User: The target is a response regulatory domain-containing protein from the Patescibacteria group, possibly just one domain of it, and the binder is an 86-residue minibinder.

Target: MNGKKILMVDDDLAFCEMLSEILRDEGAEVLVEHDGAAGIEKALSEHPDLVLFDVMMPVMSGIKALEKLRADGWGKNVPAILLTNVNQPDAMAASLENGPPTEYLLKVDWTLDQIAERIKKILAA

Starting binder: SDERRAVIKAIKQILQIAKEARDERVARAAMRLAMALYRLMYDHMRYVESGGESEGLREDYEEALRNFQRSARELAEAEEEAAREQ

Here is the predicted structure of the unmutated complex.
């Protein structure tokens, strides 16, 4: 992932630290924010090559942040992953109508290495 | 397109199964199937837009198709197991 800029928006500090380490070891520049409002602001100012949004965050949810991203002219087509949970089928359904992500991942099913590999594959496309 | 809209409708129906499921195995399997169908739609569209000439995109589409088929079988199996344990 040499030279790629990845924005991770998730309030789980341990998750962010561990995934960032994996991505940086693969040559990525990693930016981290811990709520949807800060995340969308960073995305629009830094124009990352990919954004990860967790659904449940303080201040602003990942669903709302993703909707705002897709309403932006630059953000309309940027690769975005939405990390969901088994108890969030309504969140996924809502996002399908209102600016969907590139991909949905069920967070409990994916190891950090698998998430990093999926990011690499999306960015290679 | 009408095809994209039909797939989104199918995804929503699968998400309703996940929402209504009383057994967590069924709910998880339904969520996986919904996500697999979404990825299949995305990878198929990318392959078609390439004019069918990218081997890498074809492999992505074929893998997404296999994942979708596997996820569908897993949901059916989870539903059968849940029914037997009543």
């Amino acid at each position: 992932m040499n030279g790629k800029k990845i924005l991770m928006v998730d309030d789980d500090l341990a998750f962010c630290e561990m995934l960032s380490e994996i991505l940086r070891d693969e040559g990525a520049e990693v930016l981290v924010e811990h709520d949807g409002a800060a995340g969308i602001e960073k995305a629009l100012s830094e124009h990352p090559d990919l954004v990860l949004f967790d659904v449940m965050m303080p201040v602003m949810s990942g669903i709302k942040a993703l909707e705002k991203l897709r309403a932006d002219g630059w953000g309309k087509n940027v690769p975005a992953i939405l990390l969901t949970n088994v108890n969030q089928p309504d969140a996924m359904a809502a996002s399908l109508e209102n600016g969907p992500p590139t991909e949905y991942l069920l967070k409990v099913d994916w190891t950090l290495d698998q998430i990093a590999e999926r990011i690499k594959k999306i960015l290679a496309a | 397109s009408d095809e994209r809209r039909a797939v989104i409708k199918a995804i929503k129906q699968i998400l309703q199964i996940a929402k209504e499921a009383r057994d967590e195995r069924v709910a998880r399997a339904a969520m996986r199937l919904a996500m697999a169908l979404y990825r299949l739609m995305y990878d198929h569209m990318r392959y078609v837009e390439s004019g069918g000439e990218s081997e890498g995109l074809r492999e992505d589409y074929e893998e997404a198709l296999r994942n979708f088929q596997r996820s569908a079988r897993e949901l059916a199996e989870a539903e059968e197991e849940a029914a037997r344990e009543q």

What is the site like?

Reply: It spans a helix bearing the target's P89, M92, A93 and L96, a strand running from E103 to L106, and nearby loops. Charged residues, including D90, E97, D109 and R118, lie around this largely nonpolar patch. Nothing is measured in a lab: every structure and outcome here is a computer prediction.

Each mutant is compared with the parent, meaning the best design so far.

User: What does L to F at position 15 do?

Reply: Computed binding goes down sharply. L15, in the binder's first helix, rests against the target's P89, M92 and A93. F keeps these and adds L96, but the binder's A34 and M35 lose contact with the target's M92. The ring probably disturbs the neighboring packing.

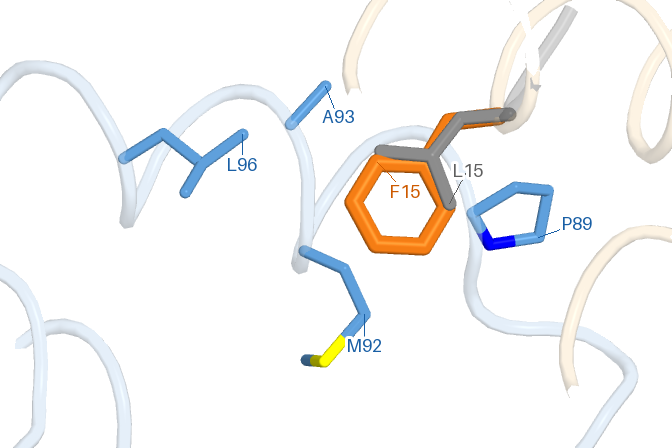
L to F at position 15 beside the target's P89, M92, A93 and L96, with the old side chain gray, the new one orange and target residues blue. Only one of the repeated predictions is pictured each time, with dashes for its possible hydrogen bonds; the text counts only contacts that most of the models share.

User: And Y to S at position 38?

Reply: This mutant is a poorer predicted binder. From the second helix, Y38 lies against the target's L96 and Y104 and hydrogen bonds to the backbone of P101. S retains only Y104, apparently too short to reach the rest.

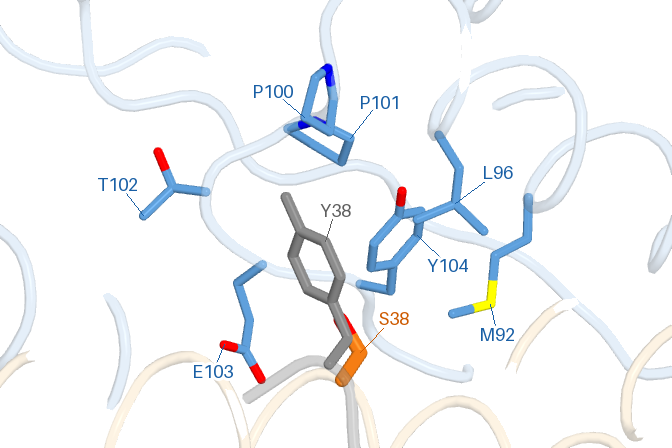
Y to S at position 38, with the target's L96, P101 and Y104.

User: How about Y to F at position 42?

Reply: It scores below the parent. Either ring, a turn further along the second helix, touches the target's T102. The binder's D43 gains a salt bridge to the target's R118, while its R46 approaches that same positive charge. These contacts don't clearly explain why removing the hydroxyl hurts.

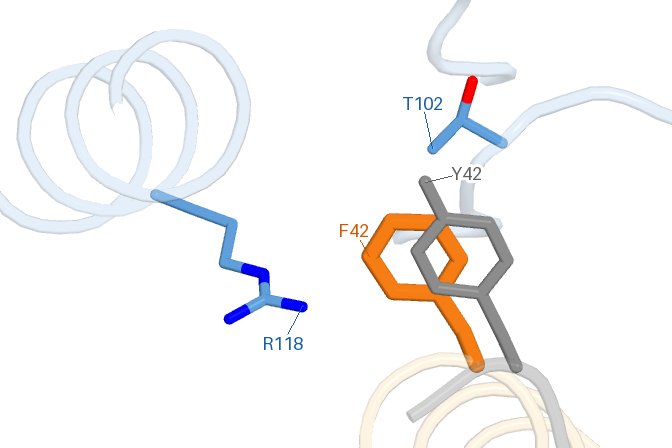
Y to F at position 42, near the target's T102 and R118.

User: What happens with K to E at position 12?

Reply: The mutant is predicted to bind more weakly. K12, in the first helix, forms a salt bridge with the target's E97. The replacement puts two negative charges together, presumably turning attraction into repulsion.

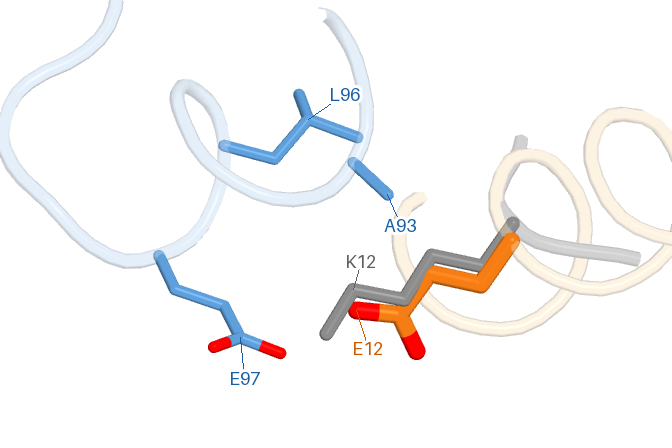
K to E at position 12, with the target's A93, L96 and E97.

User: A to I at position 34?

Reply: Predicted binding is far worse. A34, in the second helix, sits against the target's M92. With I, the binder cannot be placed reliably, so new contacts are unknown. A branched side chain may not fit here.

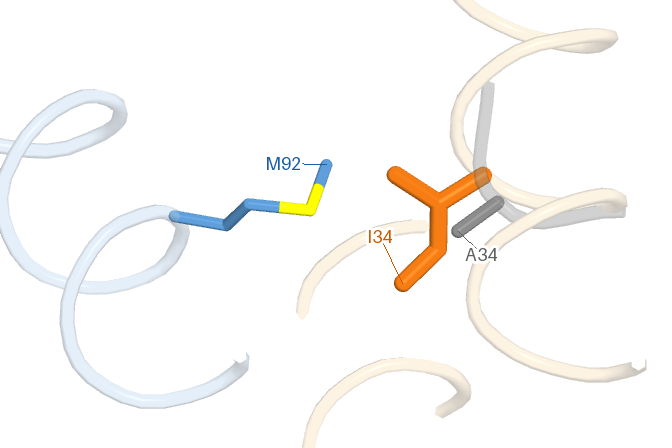
A to I at position 34, beside the target's M92.

User: What about A to M at position 34?

Reply: Computed binding goes down, though less than with I. M keeps the target's M92 and reaches Y104, and the binder's R46 picks up the target's A125. However, the binder's M35 loses the target's M92. A flexible chain seems easier to accommodate, yet still displaces a neighbor.

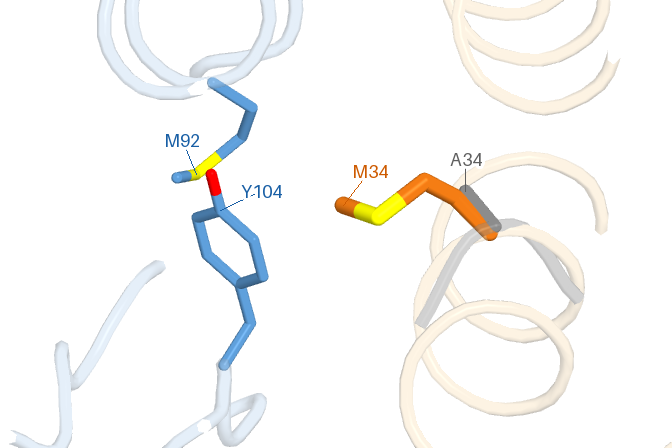
A to M at position 34, with the target's M92 and Y104.

User: How does M to Q at position 31 fare?

Reply: It scores far below the parent. M31, in the second helix, covers the target's V86 and P89, whereas the mutant has no dependable modelled placement. Q is similar in length, so the likely problem is a polar amide facing nonpolar surface.

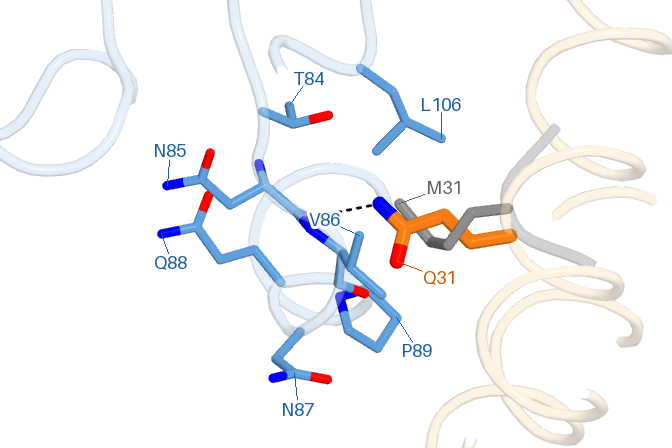
M to Q at position 31, near the target's V86, P89 and L106.

User: And R to E at position 39?

Reply: This one is predicted to bind worse. R39, in the second helix, pairs with the target's E103 and touches W110 and R118, despite sharing R118's charge. E pairs with R118 instead, but sits near the negative E103 and loses W110. The original arrangement appears the better trade.

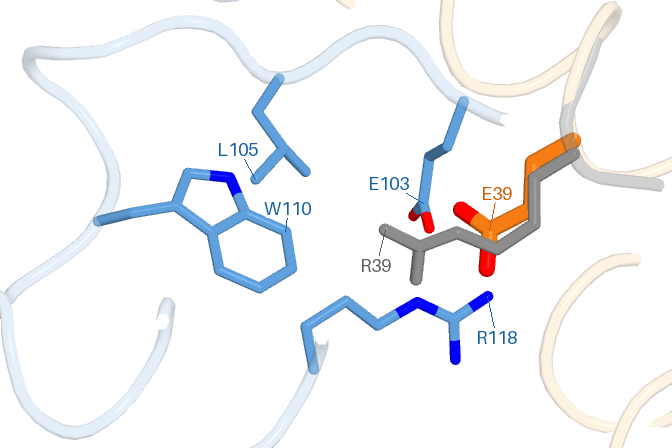
R to E at position 39, with the target's E103, W110 and R118.

User: What does R to W at position 32 give?

Reply: A poorer predicted binder. R32, in the second helix, makes a salt bridge with the target's D109. W lies against L106 and D109 and hydrogen bonds to the latter, which seemingly cannot make up for the lost charge pair.

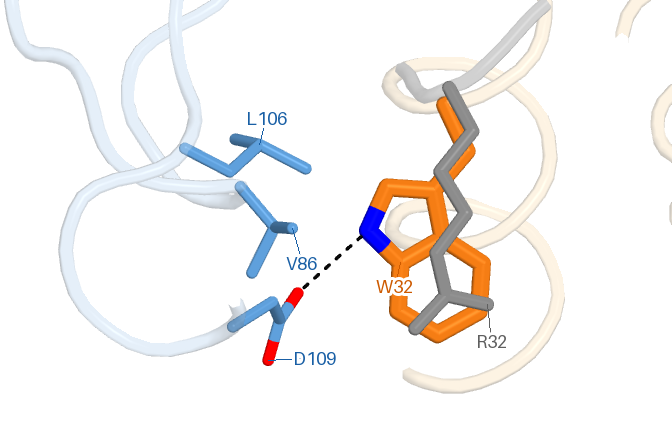
R to W at position 32, beside the target's L106 and D109.

User: L to W at position 15?

Reply: The mutant is predicted to bind much more weakly. W keeps leucine's partners and adds the target's L96 and Y104. The binder's I8 gains the target's L96 and its M31 gains M92, but its A34 loses M92, just as with F. Despite the extra contacts, aromatic bulk seems to upset the fit.

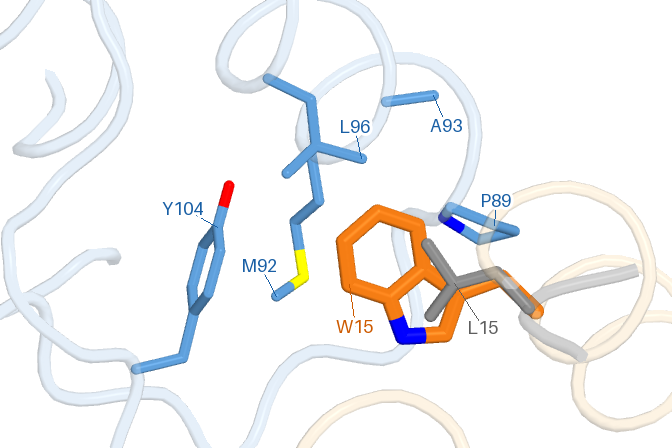
L to W at position 15, with the target's P89, M92, A93, L96 and Y104.

User: What about R to H at position 39?

Reply: Computed binding drops. H touches the target's E103 and hydrogen bonds to the Y104 backbone, but gives up the salt bridge and W110. The binder's D43 and R46 approach the target's R118, one attracted and one repelled. Together with the E mutant, this suggests arginine's reach and charge matter.

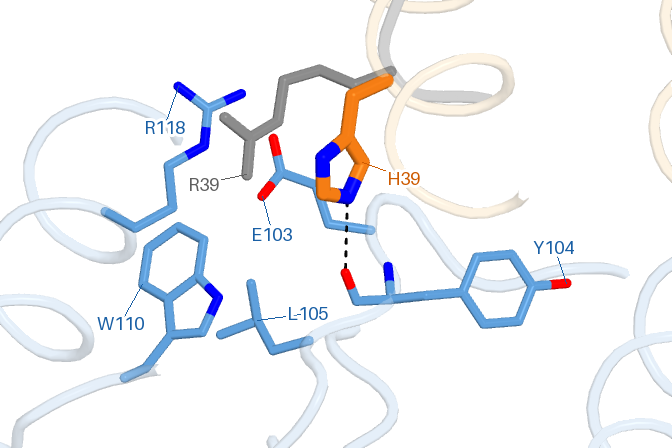
R to H at position 39, near the target's E103, Y104, W110 and R118.

User: And R to L at position 28?

Reply: It is predicted to bind more tightly, and becomes the parent. Both side chains, early in the second helix, touch the target's V86. Elsewhere, the binder's E63 loses its salt bridge to the target's K121. The contacts don't explain the gain, though leucine may be a more natural partner for nonpolar valine.

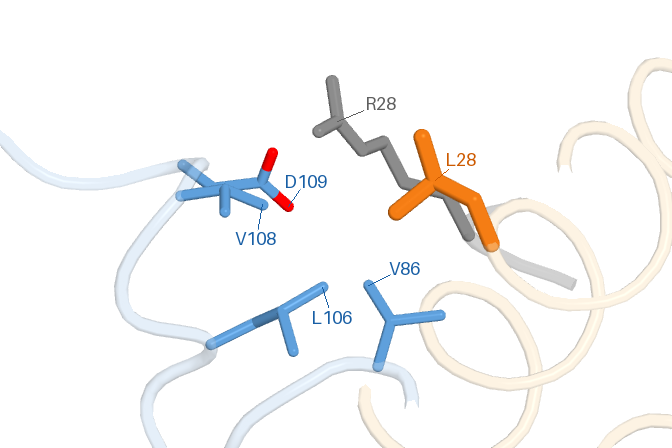
R to L at position 28, with the target's V86, L106, V108 and D109.

User: What happens with A to E at position 34?

Reply: It scores far below the new parent. Where A meets the target's M92, E yields no trustworthy model of the complex. Every larger residue tried here does worse, suggesting little room, and burying a charge would add to the cost.

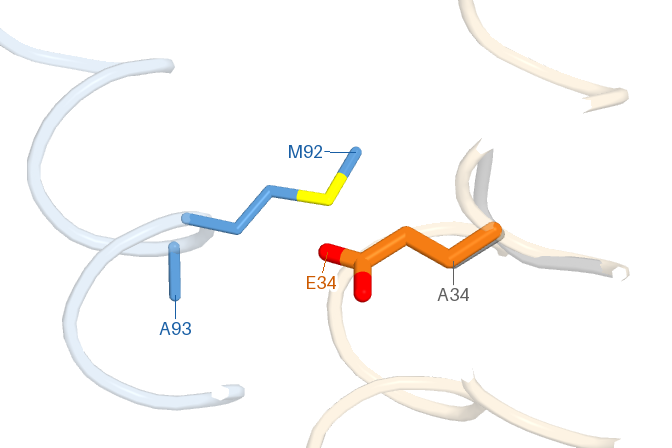
A to E at position 34, laid onto the parent's pose beside the target's M92 and A93.

User: Y to V at position 38?

Reply: Predicted binding is weaker. V only grazes the target's M92, L96 and P101 to E103, losing tyrosine's backbone hydrogen bond and Y104 contact. Other contacts shift too: the binder's L28 and M31 leave the target's V86, with M31 moving to N87 and Q88. Like S, V probably lacks the necessary reach.

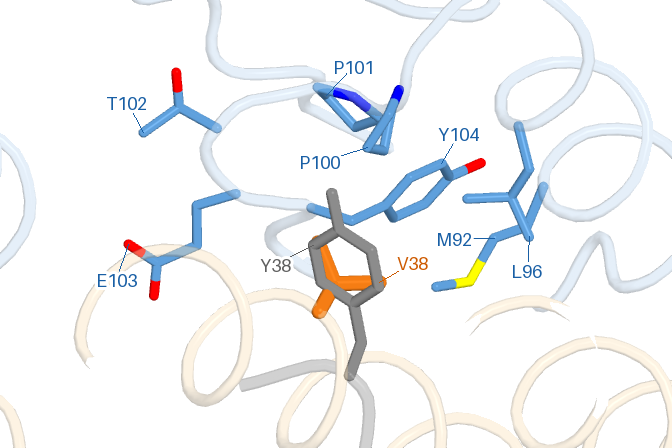
Y to V at position 38, with the target's M92, L96 and P100 to Y104.

User: How does M to I at position 35 fare?

Reply: This is a better predicted binder, and it takes over as parent, keeping L28. In the second helix, M35 touches the target's T84, M92, Y104, L105 and L106. I retains M92, Y104 and L106, while the binder's Y38 gains the target's P100. The compact side chain may let the helix settle more snugly.

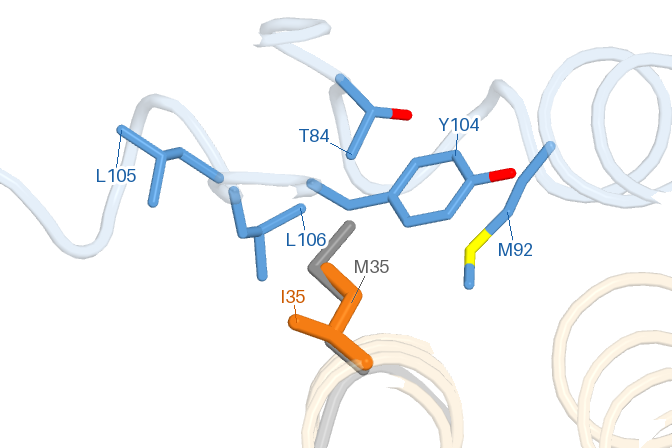
M to I at position 35, among the target's T84, M92, Y104, L105 and L106.

User: And I to F at position 35?

Reply: Computed binding falls steeply. F restores methionine's contacts with the target's T84 and L105, but the binder's Y38 loses the target's P100. Since M and F touch the same residues, shape probably decides, with the rigid ring fitting least well.

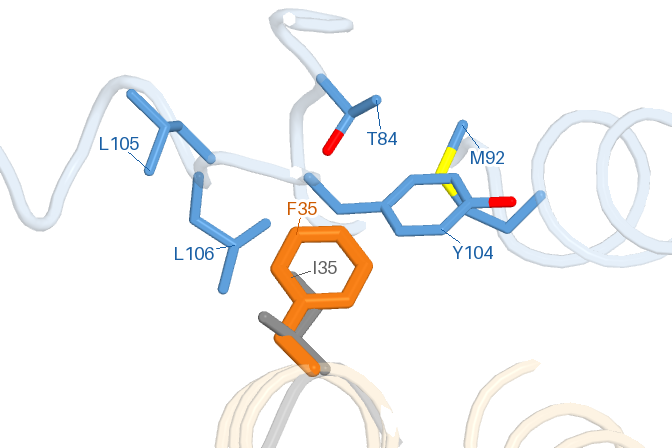
I to F at position 35, with the target's T84, M92, Y104, L105 and L106.

User: What about R to N at position 32?

Reply: The mutant is predicted to bind worse. N swaps the salt bridge to the target's D109 for a hydrogen bond, and the binder's Y38 loses the target's P100. As with W, a neutral partner seems a poor substitute for a positive one.

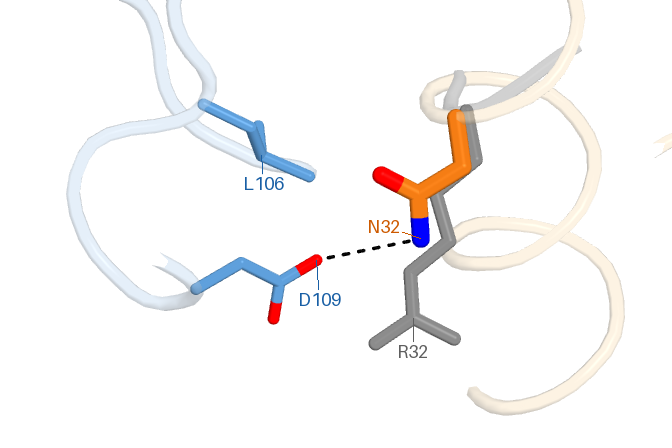
R to N at position 32, beside the target's L106 and D109.

User: Which design is best overall?

Reply: The one carrying R to L at position 28 and M to I at position 35. It is predicted to bind far better than the start, with a confidently modelled interface.

Final binder: SDERRAVIKAIKQILQIAKEARDERVALAAMRLAIALYRLMYDHMRYVESGGESEGLREDYEEALRNFQRSARELAEAEEEAAREQ

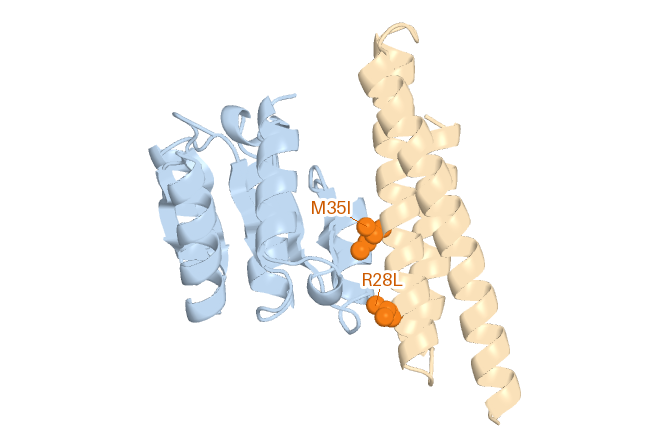
The final complex, with the target pale blue, the binder pale orange and the replaced side chains as orange spheres.

User: What does this target want from a binder?

Reply: The predictions favor a closely fitted nonpolar center. That means leucine at binder position 15 against the target's helix, leucine at 28 and methionine at 31 over the target's V86, alanine at 34 against its M92, and isoleucine at 35 against its M92, Y104 and L106. Tyrosine is preferred at 38, for its reach and backbone hydrogen bond, and at 42, for less clear reasons.

Around that center, they favor positive side chains, with the binder's K12, R32 and R39 facing the target's E97, D109 and E103, respectively.

They argue against aromatic rings at binder positions 15 and 35, growth at 34, a polar residue at 31, short side chains at 38, and neutralizing or reversing those charge pairs. Touching more target residues is not enough when the shape or charge fits poorly.